# Mutating a minibinder against a DUF4142 protein

The target is a DUF4142 domain-containing protein from Mucilaginibacter corticis.

Target sequence: MTVLPAGLDAEHQAKSDSLSKLSGSAFDKAYVAAMVEGHQKTLALMQSEASGGKDADLKAFATKTAPVVQHHLEEIQKIQTNLK

Starting binder: GRYYLRNMIAYKDEILALAIDFDEYIATLEDEDGKVISTKKADSLKEAVLEGRRLAAEELGIDPDNPLFFPFAFIFPQ

Computed backbone of the complex, before any changes:
């Protein structure tokens, strides 16, 4: 497990290819949506590690990091709302 | 701008944050404590994302085209 958003590594090439074909507002909307989804997955992973993890260092990192990821997600969601 | 697209980057022993000002298209690379390391202004969100990834890669000493680099590491063919 990587320390940060490991859930997106397996699929980011396909997302990169798709996003690379877009420009302007179409890119903006797709990128912001990808950011929202990625942060939601990362937050869930950090919360799961913090509450149920077995590695003390990883649990401490997840506990510290989850609120940060949540704050970033809230900002990104406000941006997404304004795009529509 | 009032809102930023923020992405946390953890690679080996380093934790960085990439913040992209959505109104100004300014990419800012920050350390874990929020201290500005470098910035770059672009002409679009897409360009700001690309430049921001370049800033992070330079700081981390890695190839910006490495897909395992970012949680949302998007490689944009030029």
């Amino acid at each position: 497990m990587t320390v940060l958003p490991a859930g997106l590594d397996a699929e980011h090439q396909a997302k990169s290819d798709s996003l690379s074909k877009l420009s302007g507002s179409a890119f903006d909307k797709a990128y912001v949506a990808a950011m929202v989804e990625g942060h939601q997955k990362t937050l869930a992973l950090m919360q799961s590690e913090a509450s149920g993890g077995k590695d003390a260092d990883l649990k401490a990192f997840a506990t510290k990091t989850a609120p940060v990821v949540q704050h970033h997600l809230e900002e990104i969601q406000k941006i997404q709302t304004n795009l529509k | 701008g009032r809102y930023y697209l923020r992405n946390m980057i953890a690679y080996k022993d380093e934790i960085l944050a990439l913040a992209i000002d959505f109104d100004e298209y300014i990419a800012t690379l920050e350390d874990e404590d929020g201290k500005v390391i470098s910035t770059k202004k672009a002409d679009s969100l897409k360009e700001a994302v690309l430049e921001g990834r370049r800033l992070a890669a330079e700081e981390l000493g890695i190839d910006p085209d490495n897909p395992l680099f970012f949680p949302f590491a998007f490689i944009f063919p030029q």

Every structure and outcome here is computed by a prediction model, and none is measured in an assay.

## Trial 1: K46R/I75V

In the starting design, our first reference, binder K46 sits in a helix, hydrogen-bonds to the backbone of target S20 and L22, and rests against S20 and F27. Binder I75, in a loop, has no stable contact. K46R/I75V likely makes this a much looser binder.

R46 keeps the hydrogen bonds and F27 but stops packing against S20, while V75 grazes target V3. Arginine's broader tip may fit poorly, though either mutation could be responsible.

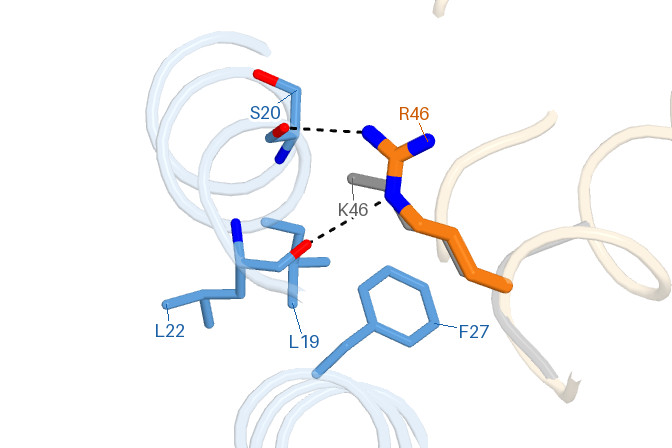
K46R near target S20, L22 and F27, with the old side chain gray, the new one orange and target residues blue. The close-ups each come from a single predicted structure, whose polar contacts are dashed; the text goes by what most predictions agree on, which may be fewer bonds.

## Trial 2: K46L

Now the lysine that bonds to the target's backbone changes alone. K46L is a large predicted loss for binding.

The model cannot place the binder reliably. Leucine offers a nonpolar surface but cannot donate side-chain hydrogen bonds, which suggests that those bonds matter.

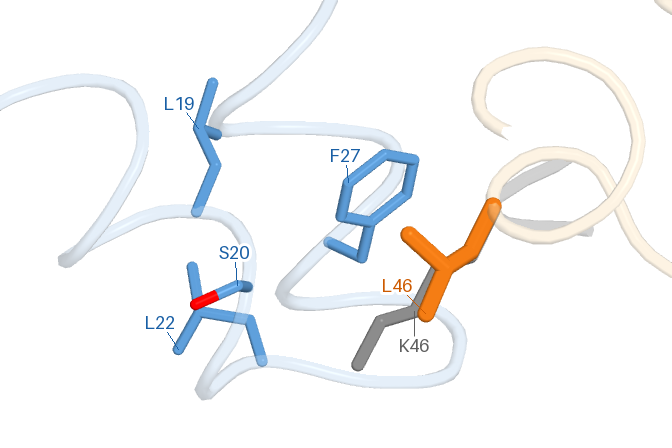
K46L beside target L19, S20, L22 and F27.

## Trial 3: N7S/P71I

Binder N7, in the first strand, brushes target M35 and H39, while loop residue P71 has no lasting contact. Here's what N7S/P71I does in the model: it lowers affinity sharply.

S7 touches the same pair lightly. I71 meets target H12 and K15, and binder I75 reaches target L4, but binder L5 loses target V32 and binder L45 loses F27. The new loop contacts may come at the expense of better ones.

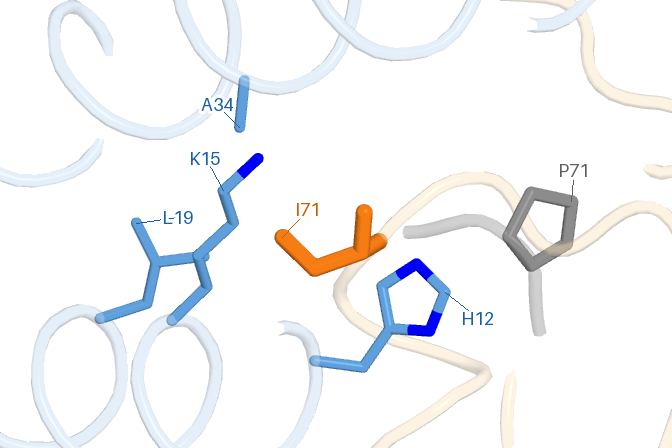
P71I near target H12, K15, L19 and A34, with the old binder overlaid on the new pose.

## Trial 4: F76M

Binder F76 lies near the end of the final loop, with no consistent target contact. With F76M, predicted affinity roughly matches the reference.

M76 only skims target L4, so there is probably little to gain or lose. The starting design remains the reference.

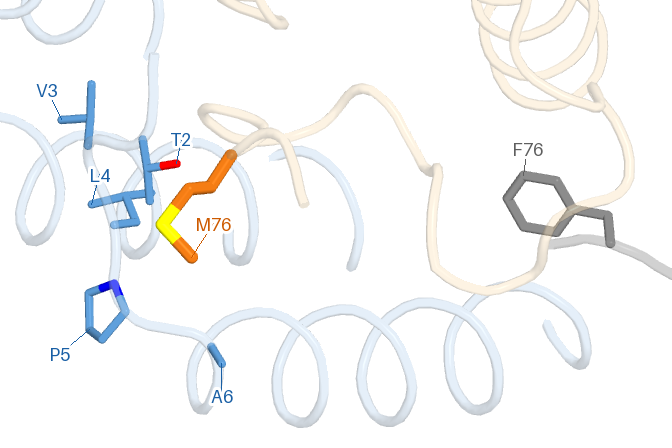
F76M near target V3, L4 and P5, with the old binder overlaid on the new pose.

## Trial 5: L5R/K46E

Binder L5, in the first strand, nestles among target Y31, V32, I76 and I79, while K46 bonds to the backbone of target S20 and L22. It would seem that L5R/K46E leaves predicted affinity far lower.

No dependable pose emerges. Arginine brings charge to a hydrophobic patch, and glutamate cannot replace lysine as a hydrogen-bond donor. Either could explain the drop.

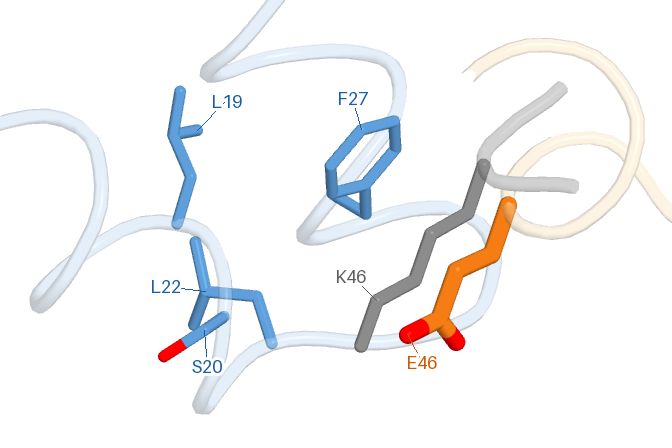
K46E near target S20, L22 and F27, with the variant overlaid on the earlier pose.

## Trial 6: R6Y/A73S

Binder R6, also in the first strand, makes a backbone hydrogen bond to target H39, lies against H72 and forms a salt bridge with E75. Binder loop residue A73 grazes target H12. R6Y/A73S is expected to make a much looser binder.

Y6 keeps only H72, and S73 brushes target T42. Binder L5 trades target V32 for M35, binder Y11 gains target L4, and binder L45 loses F27. The missing polar contacts at position 6 are plausible causes, but A73S may contribute.

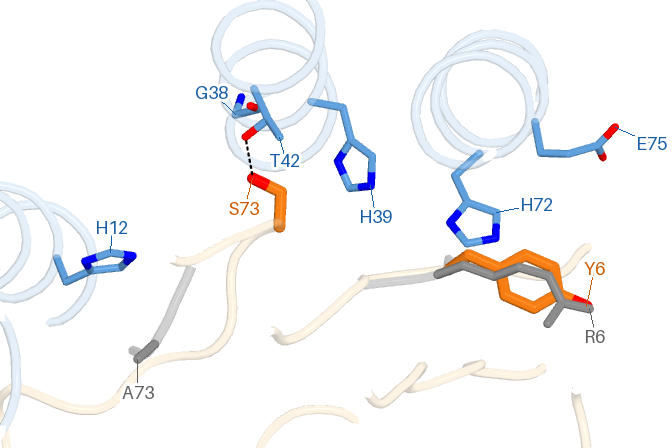
R6Y/A73S among target H12, H39, T42, H72 and E75.

## Trial 7: R6A/P71V

This pair changes binder R6, the partner of target H39, H72 and E75, and binder P71, which has no steady partner. R6A/P71V is a major computed loss for binding.

The pose becomes uncertain. Alanine cannot form the salt bridge, and replacing proline may loosen the loop, but their effects cannot be separated.

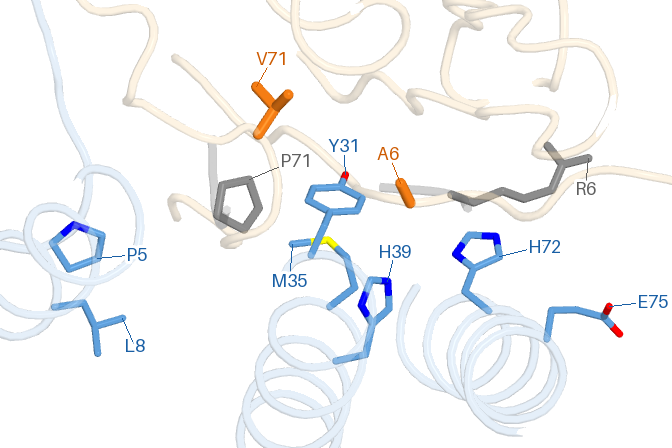
R6A/P71V with target Y31, M35, H39, H72 and E75.

## Trial 8: R6V

Here the arginine paired with target E75 changes alone. The prediction for R6V is clear: it lowers affinity greatly.

V6 keeps the backbone bond to H39 and the H72 contact, but the salt bridge disappears and the binder shifts. Binder L5 exchanges target V32 and I79 for M35, and binder F22 exchanges target L83 for V32. Arginine's charge and reach probably help hold the strand in position.

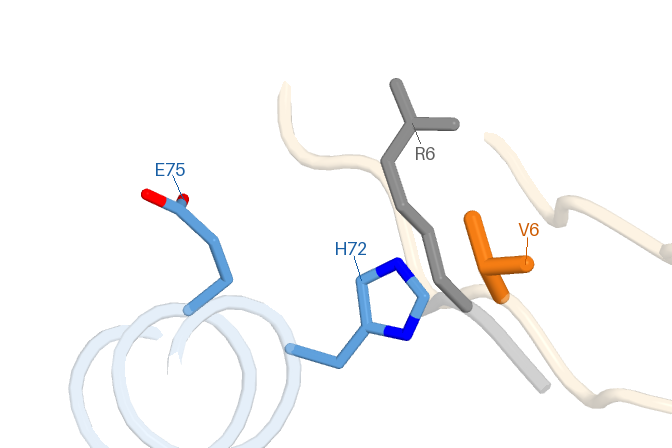
R6V beside target H72 and E75.

## Trial 9: F22V

Binder F22 sits in a loop against target I79 and L83. With F22V, predicted affinity rises above the reference.

V22 retains I79 but not L83, and binder L45 loses target F27. Lost contacts do not explain a gain, although a smaller side chain might sit more comfortably here. F22V is carried forward as the new reference.

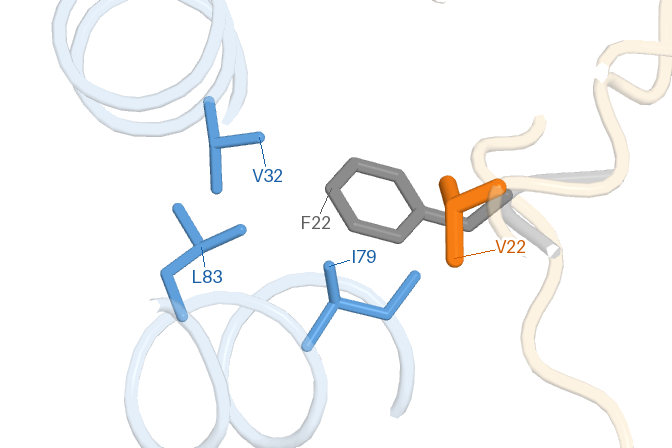
F22V near target V32, I79 and L83.

## Trial 10: Y3M/R6N

In this reference, binder loop residue Y3 leans on target K78 and I79, and R6 still engages target H39, H72 and E75. Y3M/R6N appears to leave modelled affinity far lower.

The binder slides. M3 takes over the target patch of Y31, V32, M35, I76 and I79, while binder L5 loses V32 and I76. Binder Y4 gives up a backbone bond to E75 and takes on H39 and H72, which N6 now hardly reaches. This fits an anchoring role for R6, though Y3M may also drive the shift.

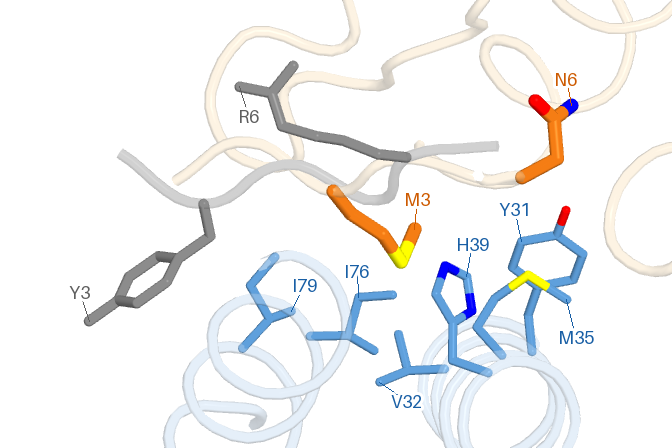
Y3M/R6N near target Y31, V32, H39, I76 and I79, with the old binder overlaid on the new pose.

## Trial 11: N7S

Binder N7 now rests against target M35. N7S likely makes the binder neither tighter nor looser.

S7 touches M35 more lightly, and binder E32 forms a salt bridge with target K64. The mutation is not kept. Its neutrality points toward P71I as the problem in trial 3, although the reference has since changed.

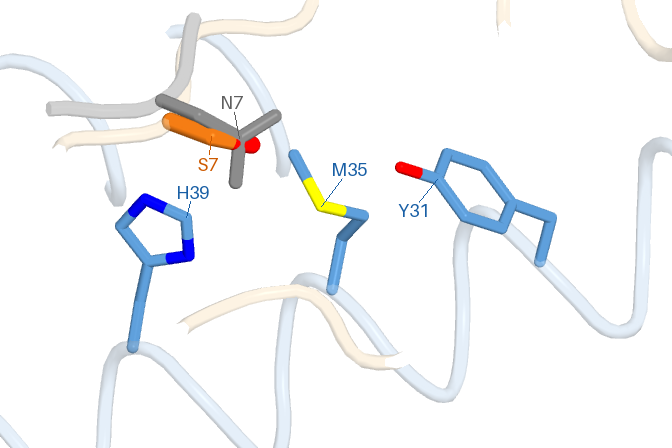
N7S beside target Y31, M35 and H39.

## Trial 12: F70Y

Binder F70, in the final loop, contacts target L19. F70Y is predicted to be about binding-neutral.

Y70 lies against target Y31 instead, and binder F76 moves from target V3 to M1. The loop seems to swap comparable contacts, and the reference stands.

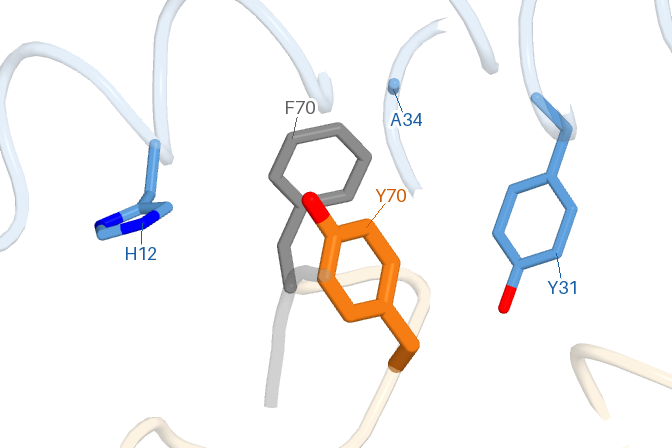
F70Y near target H12, Y31 and A34, with the old binder overlaid on the new pose.

## Trial 13: F70W/F76L

These binder loop phenylalanines touch target L19 and V3, respectively. Here's what F70W/F76L does in the model: it keeps affinity about the same.

W70 spreads across target S16, L19, F27 and Y31, while L76 has no stable contact. The mutations may offset each other, or neither may matter much. Neither is kept.

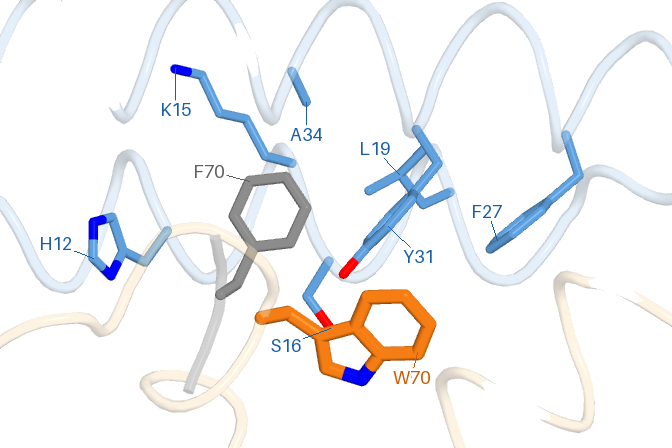
F70W among target S16, L19, F27 and Y31.

## Trial 14: P71Q/P77T

Binder P71 brushes target A34 and M35, and P77, in the same loop, has no lasting contact. With P71Q/P77T, computed affinity stays level with the reference.

Q71 grazes target H12 and T77 grazes T2. Binder F70 gains target Q13, and binder F72 gains Y31 and M35. Proline is apparently not essential at either position, but the reference is unchanged.

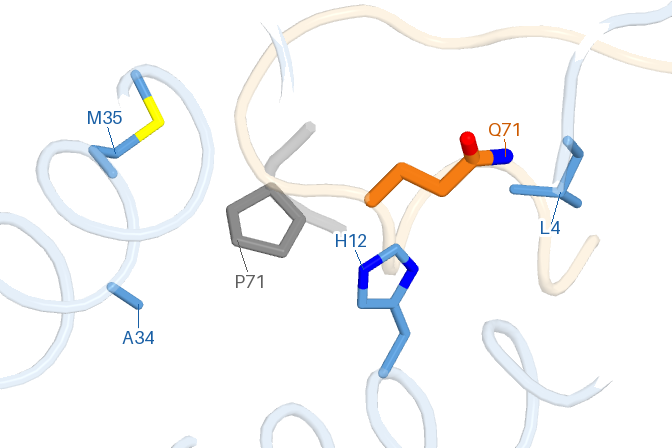
P71Q near target L4, H12, A34 and M35.

## Trial 15: A73G

Binder A73 lightly touches target H39. It would seem that A73G leaves predicted affinity where it was.

G73 makes no steady contact, suggesting that alanine's methyl group contributes little. The reference keeps A73.

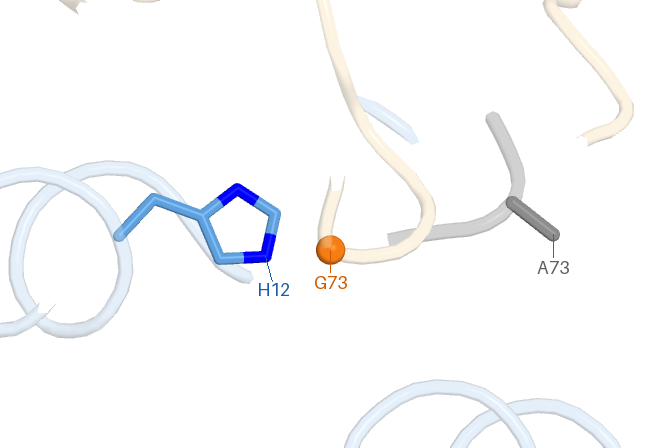
A73G with target H12, with the old binder overlaid on the new pose.

## Trial 16: K46D/F72Y

Binder K46 bonds to the backbone of target S20 and L22 and lies against F27, while binder loop residue F72 contacts target H12. K46D/F72Y likely makes a far looser binder.

The model finds no convincing pose. Aspartate is short and negative, a poor partner for backbone carbonyls. That fits the other K46 variants, though F72Y is not tested alone.

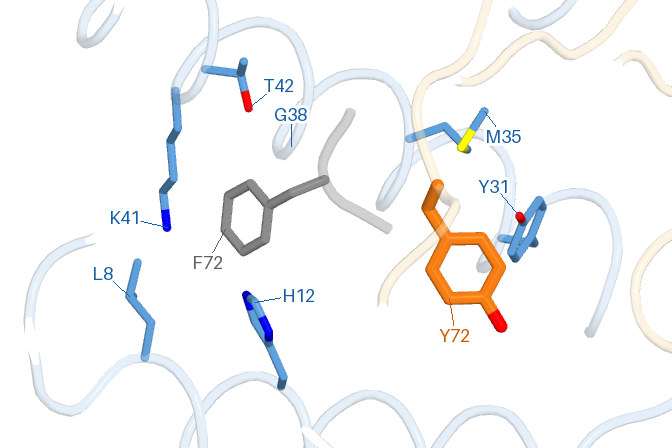
F72Y near target H12, Y31 and M35, with the variant overlaid on the earlier pose.

## Trial 17: I15F/F76M

Binder I15, in the second strand, just reaches target F61, and binder F76 rests on target V3. I15F/F76M is essentially binding-neutral in the prediction.

Both new side chains pack against F61, and M76 also meets target T2. More contact here seems to bring no net benefit, and neither mutation is kept.

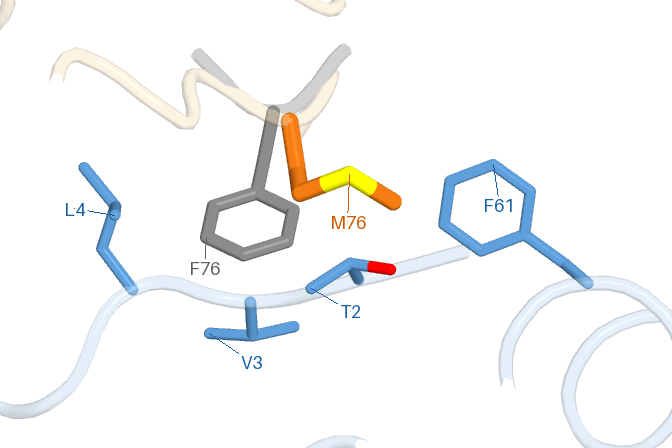
F76M among target T2, V3, L4 and F61.

## Trial 18: R2I/A73P

Binder R2, in the opening loop, grazes target E75, and binder A73 grazes target H39. Here's what R2I/A73P does: it raises predicted affinity.

I2 still only brushes E75, while P73 settles against target H39 and T42, and binder E32 forms a salt bridge with target K64. Proline may stiffen the loop while adding packing, but neither mutation is tested alone. Both are carried forward.

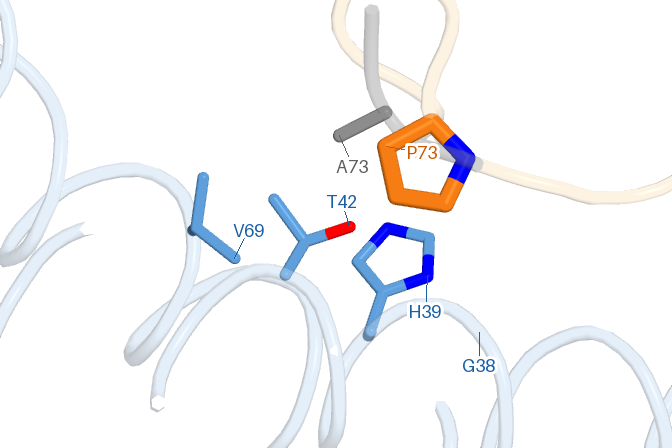
A73P beside target G38, H39, T42 and V69.

## What this target wants

The best design carries R2I/F22V/A73P. It is predicted to bind better than the start, with a confidently modelled interface.

Final binder: GIYYLRNMIAYKDEILALAIDVDEYIATLEDEDGKVISTKKADSLKEAVLEGRRLAAEELGIDPDNPLFFPFPFIFPQ

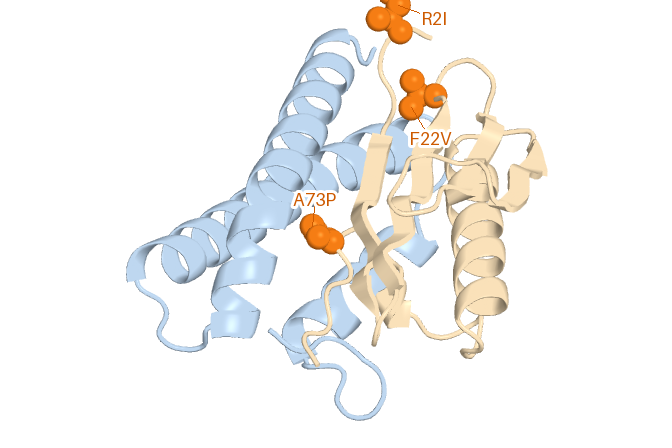
The final complex, with the target pale blue, the binder pale orange and mutated side chains as orange spheres.

The predictions favor keeping two positive binder residues: K46, which hydrogen-bonds to the backbone of target S20 and L22, and R6, which pairs with target E75 and lies against H72. Every variant that replaces either fares far worse, including single mutations at each. Avoid nonpolar replacements at both and acidic ones at 46, where even arginine is suspect.

The modelled hydrophobic core places binder L5 against target Y31, V32, I76 and I79, supported by binder Y3, V22 and V49. This argues for a nonpolar residue at 5, though it is never mutated alone. At 22, the predictions prefer valine to phenylalanine.

Binder positions 7, 15, 70, 76 and 77 tolerate changes, and extra contacts there bring no predicted gain. Isoleucine or valine at 71 appears only in much poorer variants and deserves caution. The favored combination instead puts proline at 73, against target H39 and T42, together with isoleucine at 2.